User: The target is a bacterial Zn-ribbon domain-containing OB-fold protein.

Target: MSTTKPRPRIDTVSKGFWDAARAGTLTVQRCDDCGHNHYPGSPVCPNCLSSNQSWAPVSGRGTLLSWVRFHRAYWDGFRDDLPYAVILVGLEEGPLMISNLMGAEPESLKIGDPLEVCFDAVDETTTLPKFRPAGNTR

Starting binder: NHYPNEAKEERVVDVEVNGKTYSFLIALLEVKGEPYAIIFPPSYDDSDKAGFDVYQGLLVPASNFDEAIEELKRYLERNQ

Reply: Every structure and binding effect discussed here is computed, not measured.

User: The first step mutates the binder with p.Leu25Tyr, p.Leu28Ile, p.Leu29Glu and p.Glu30Asp. Leu25 rests against target Phe70, Tyr74 and Trp75, while binder Leu29 and Glu30 meet target Ser66. What happens?

Reply: The modelled interface deteriorates sharply against the starting design, our reference. Tyr25 reaches only target Phe70, Asp30 lacks the backbone hydrogen bond to target Ser66, and binder Glu10 disengages. Poorer coverage of the aromatic patch probably contributes.

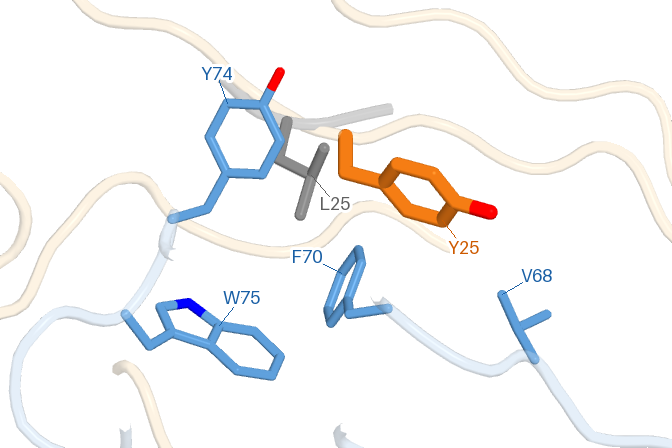
Binder p.Leu25Tyr, old side chain gray and new orange, with target Phe70, Tyr74 and Trp75 in blue. Throughout, dashed lines are the polar contacts of just the one model drawn; a bond that most other predictions lack is treated as absent in the text.

User: What about p.Ala7Ile, p.Phe40Gln, p.Tyr55His and p.Gln56Lys? Phe40 contacts target Phe70, Trp75, Val86 and Ile98; binder Tyr55 contacts target Pro6, Arg7, Pro8, Phe78 and Leu128.

Reply: This is predicted to be very harmful. The binder shifts, with Gln40 retaining only target Phe70 and His55 only target Leu128. Smaller, more polar side chains seem ill suited to these largely hydrophobic sites.

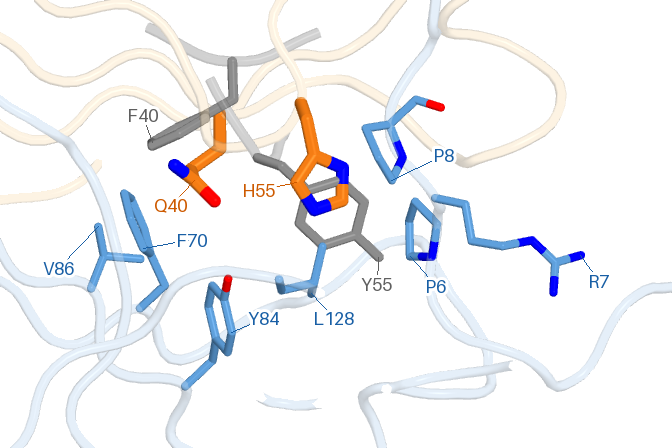
Mutations p.Tyr55His and p.Phe40Gln, with target Pro6, Phe70 and Leu128.

User: And p.Tyr3His, p.Lys32Arg, p.Pro41Ala and p.Tyr55Trp? Pro41's backbone hydrogen-bonds to target Trp75, and Tyr55 bonds to target Pro6's backbone.

Reply: They come out behind in the prediction. Both bonds survive, but Trp55 misses target Phe78, suggesting that the larger ring fits less well.

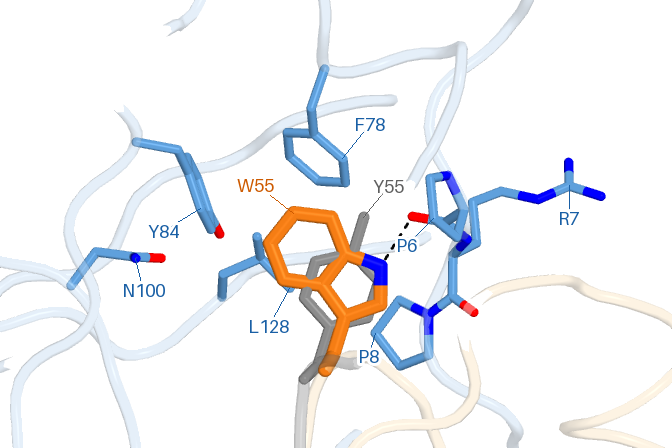
Mutation p.Tyr55Trp, with target Pro6, Phe78 and Leu128.

User: How do p.Pro41Leu and p.Tyr55Glu fare at those same hydrogen-bonding positions?

Reply: They are computed to be strongly unfavorable. The binder moves, Leu41 lets go, and Glu55 bonds to target Tyr84 while giving up most of tyrosine's packing. A carboxylate probably cannot replace that ring.

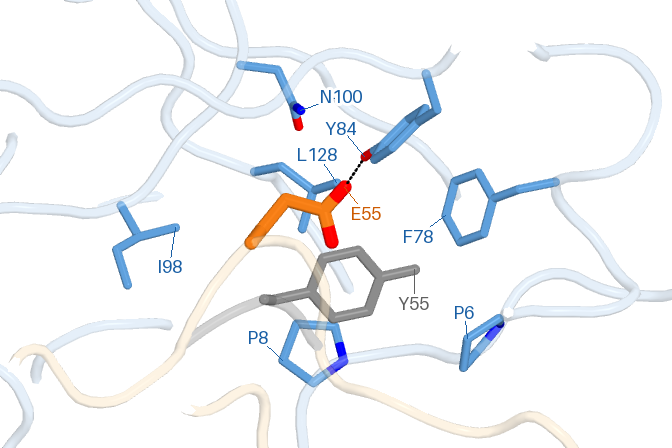
Mutation p.Tyr55Glu, with target Phe78, Tyr84 and Leu128.

User: Consider p.Tyr3Val, p.Ile38Trp, p.Ser47Glu and p.Gly51Trp. Ile38, on the third strand, touches target Val68 and Ile98; binder Gly51's backbone bonds to target Arg9.

Reply: The modelled interface deteriorates greatly. Trp38 reaches more of the target's sheet, but Trp51 detaches and binder Phe40 loses target Ile98. The added bulk may displace useful contacts.

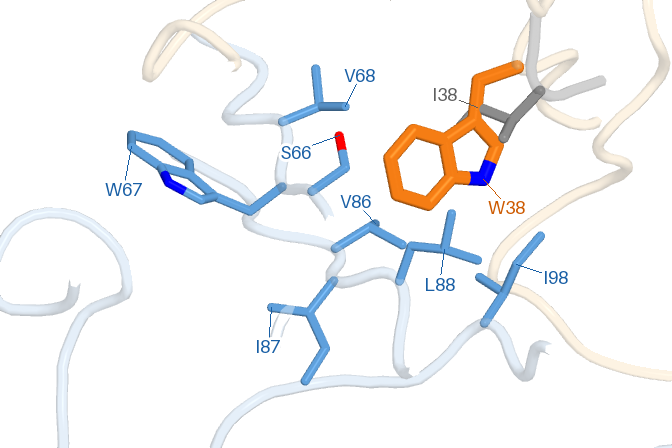
Mutation p.Ile38Trp, with target Val68, Val86, Leu88 and Ile98.

User: What of p.Ala7Trp, p.Glu10Gln, p.Phe40Leu and p.Tyr55Trp? Besides the two packed aromatics, this replaces Glu10, which touches target Phe70 and hydrogen-bonds to target Tyr74.

Reply: The set is predicted to be harmful. The binder repositions, Gln10 bonds to target Arg69 instead, Leu40 misses target Ile98, and Trp55 leaves target Pro6. The original shapes probably fit better.

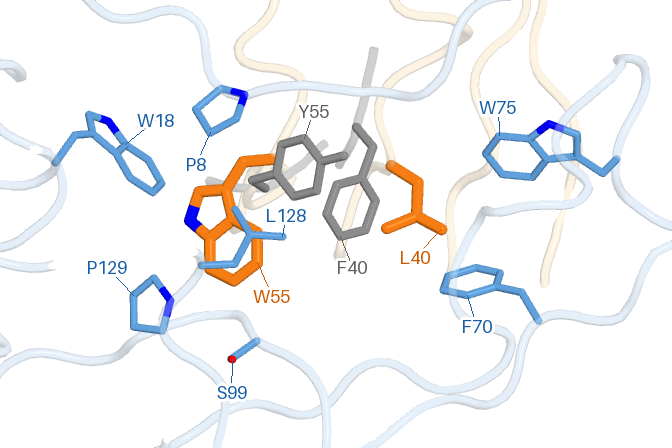
Mutations p.Tyr55Trp and p.Phe40Leu, with target Trp18, Phe70 and Leu128.

User: Next come p.Glu10Phe, p.Leu29Phe, p.Asp53Gly and p.Leu59Tyr. The old residues touch target Tyr74, Ser66, Arg9 and Leu88, respectively.

Reply: This falls far behind in the prediction. The binder cannot be placed reliably, so contacts offer no explanation.

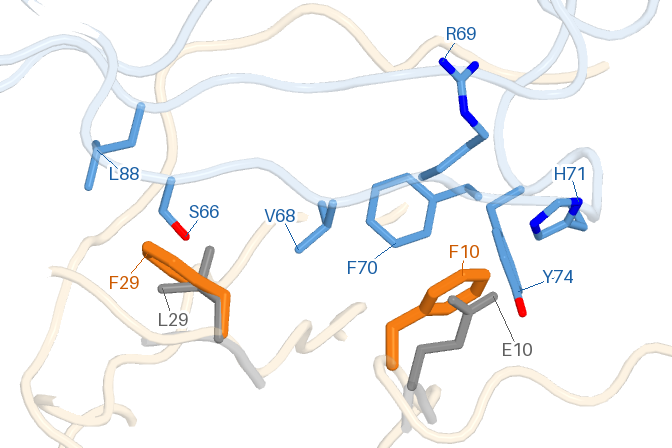
Mutations p.Glu10Phe and p.Leu29Phe overlaid on the reference pose, with target Ser66, Phe70 and Tyr74.

User: And p.Ser47Trp with p.Asp53Lys? Helix residue Ser47 grazes target Arg9, whose backbone hydrogen-bonds to binder Asp53.

Reply: The pair is computed to be highly unfavorable. Trp47 leans on target Arg9, but Lys53 loses the bond. A positive charge beside arginine may add repulsion.

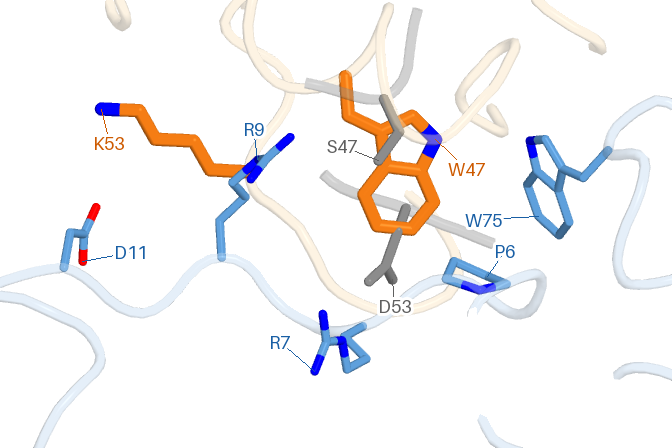
Mutations p.Asp53Lys and p.Ser47Trp, the old binder overlaid on the new pose, with target Arg9 and Asp11.

User: What follows from p.Glu10Ala, p.Leu28Glu, p.Glu30Ala and p.Ile38Leu? Of these strand residues, only Leu28 lacks a lasting target contact.

Reply: The modelled interface deteriorates. Ala30 keeps its backbone bond, but Ala10 loses target Phe70 and the bond to target Tyr74, while Leu38 loses target Val68. Thinner packing may be responsible.

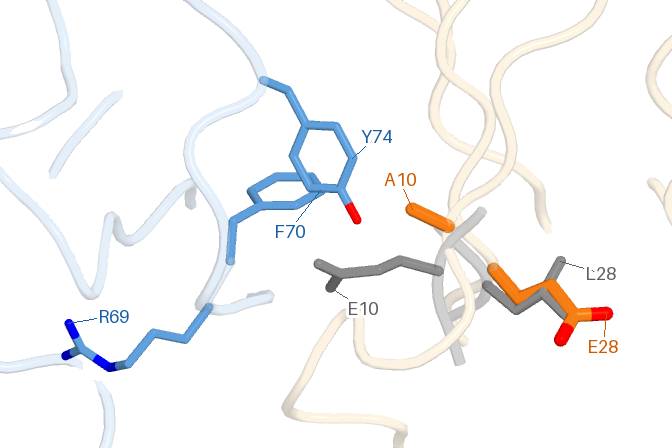
Mutations p.Glu10Ala and p.Leu28Glu, with target Phe70 and Tyr74.

User: Take p.Pro4Gly and p.Asp53Asn, at loop positions touching target Trp67 and Arg9, respectively.

Reply: Together they are predicted to be harmful. Gly4 only skims target Trp67, and Asn53 loses the bond to target Arg9. A new salt bridge from binder Asp48 to that arginine apparently fails to compensate.

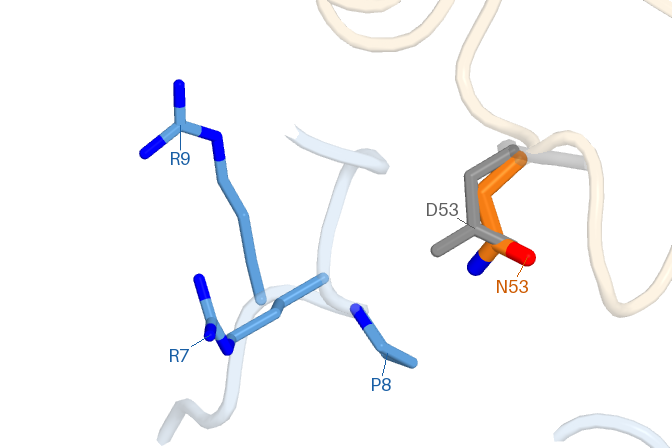
Mutation p.Asp53Asn, with target Pro8 and Arg9.

User: How about p.Pro4Phe and p.Leu29Tyr, replacing residues that lie against target Trp67 and Ser66?

Reply: The prediction puts them far behind. Neither ring settles on the target, the binder shifts, and its Glu10 disengages. This edge may accommodate large rings poorly.

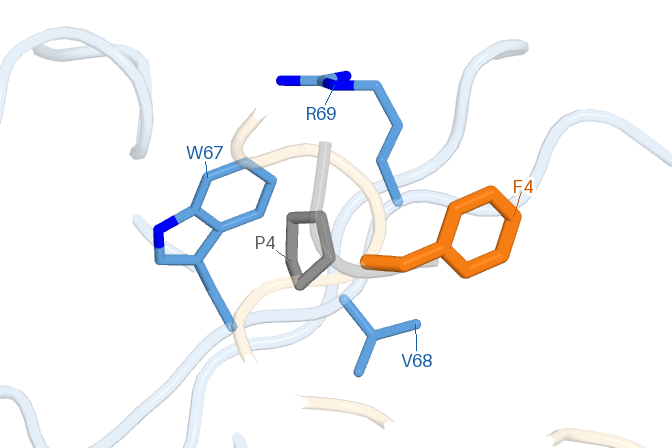
Mutation p.Pro4Phe, with target Trp67, Val68 and Arg69.

User: And p.Asn5Gly with p.Pro42Met? Both are in loops, Asn5 grazing target Val68 and Pro42 grazing target Tyr74 and Trp75.

Reply: The modelled interface improves, and both mutations enter the reference. Met42 lies against target Tyr74, while Gly5 brushes target Ser66 and Trp67. Flexible methionine plausibly suits the aromatic surface, though neither mutation is tested alone.

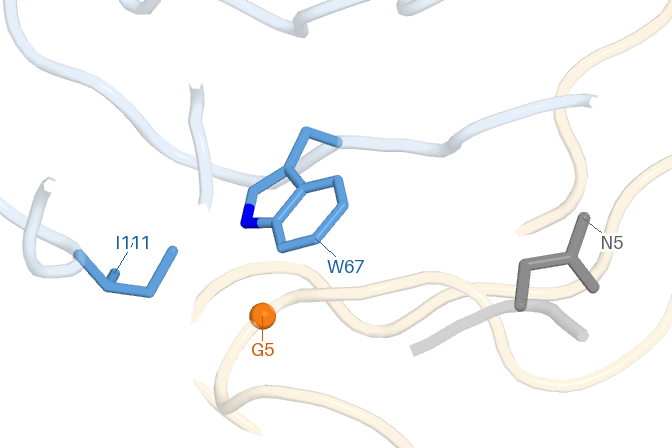
Mutation p.Asn5Gly, the old binder overlaid on the new pose, with target Trp67 and Ile111.

User: What do p.Glu6Tyr and p.Asp53Ser do? In this reference, Glu6 contacts target Trp67, and Asp53 contacts target Pro8 and Arg9.

Reply: They are computed to be unfavorable. Tyr6 hardly reaches its partner, and Ser53 keeps only target Pro8. Losing the bond to target Arg9 again seems costly.

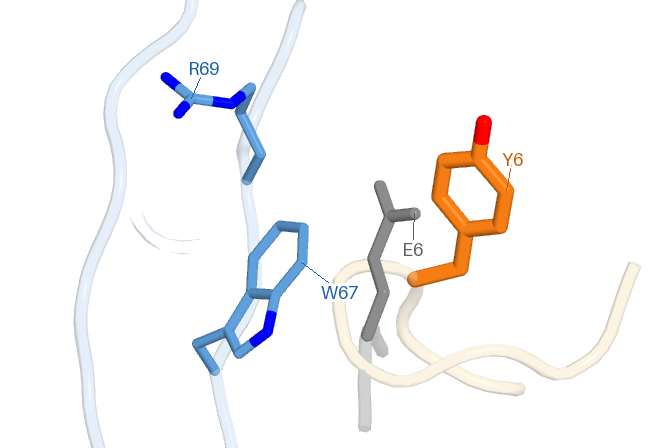
Mutation p.Glu6Tyr, with target Trp67 and Arg69.

User: Consider p.Pro4Gly, p.Ile38Met, p.Tyr44Asp and p.Leu58Met. Ile38 now rests on target Ile98 alone; the others lightly touch target Trp67, Arg7 and Ile98, respectively.

Reply: This comes out ahead in the prediction and becomes the reference. Met38 spans target Val86, Leu88 and Ile98. On the binder's helix, Asp44 bonds to target Arg7's backbone and, like binder Asp48, forms a salt bridge with that arginine. Broader packing and complementary charge may both contribute.

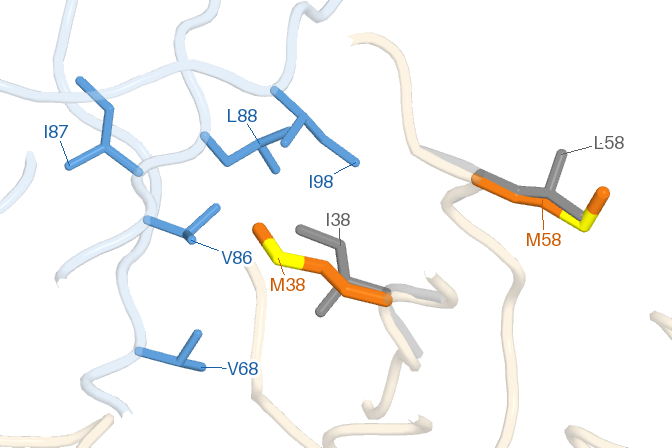
Mutations p.Ile38Met and p.Leu58Met, with target Val86, Leu88 and Ile98.

User: What about p.Met38Phe, p.Pro41Met, p.Phe52Tyr and p.Met58Val? Met38 covers that hydrophobic patch, Pro41 bonds to target Trp75, and the others make only glancing contact.

Reply: The combination is predicted to be very harmful. Phe38 trades target Val86 for Val68, Met41 loses the backbone bond, and binder Asp44 releases target Arg7. Replacing proline may unsettle the nearby helix, though its effect is not isolated.

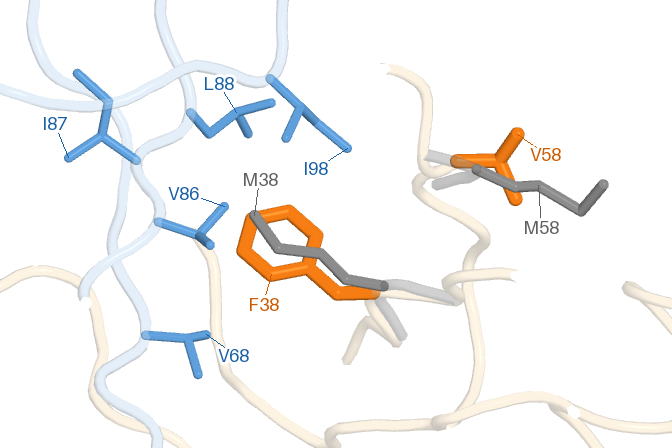
Mutations p.Met38Phe and p.Met58Val, with target Val68, Val86 and Ile98.

User: And p.Asn1Gln with p.Glu10Pro? Asn1 brushes target Pro106 and Leu109; binder Glu10 still engages target Phe70 and Tyr74.

Reply: They are predicted to be harmless but bring no clear gain, so the reference stays. Gln1 has no lasting contact, and Pro10 touches both rings without the hydrogen bond, suggesting that packing matters more here.

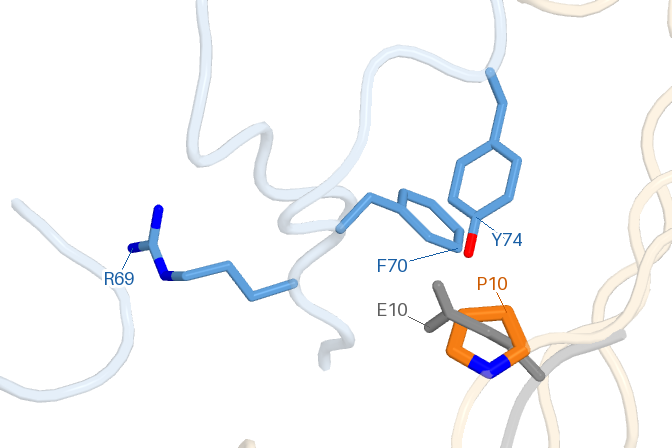
Mutation p.Glu10Pro, with target Phe70 and Tyr74.

User: Which design is best overall?

Reply: The one carrying p.Pro4Gly, p.Asn5Gly, p.Ile38Met, p.Pro42Met, p.Tyr44Asp and p.Leu58Met comes out far ahead of the start in the prediction, with a confidently modelled interface.

Final binder: NHYGGEAKEERVVDVEVNGKTYSFLIALLEVKGEPYAMIFPMSDDDSDKAGFDVYQGMLVPASNFDEAIEELKRYLERNQ

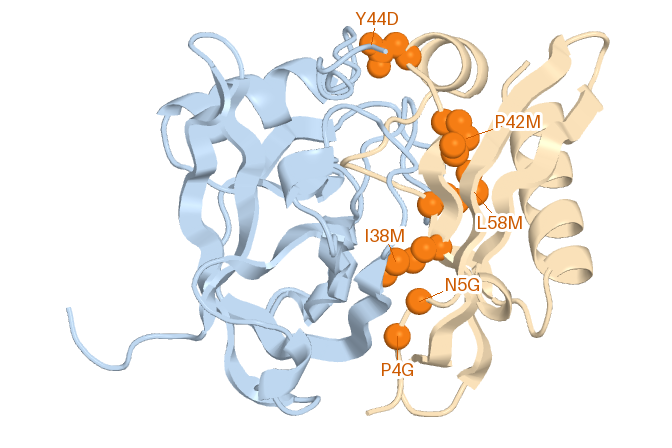
The final complex, target pale blue and binder pale orange, with mutated side chains as orange spheres.

User: What does this target want from a binder?

Reply: The predictions favor hydrophobic cover for target Phe70, Tyr74 and Trp75, supplied by binder Leu25, Phe40 and Met42, and a flexible Met38 over target Val86, Leu88 and Ile98. Along the target's N-terminal loop, they favor binder Tyr55 for packing and hydrogen bonding, with acidic Asp44, Asp48 and Asp53 near the arginines. They also favor preserving the backbone bonds of binder Glu30 and Pro41.

Designs fall behind in the prediction when they put large rings at binder positions 4, 29 or 38, or replace Phe40, Pro41, Asp53 or Tyr55. Because the mutations come in groups, each of these preferences is an inference.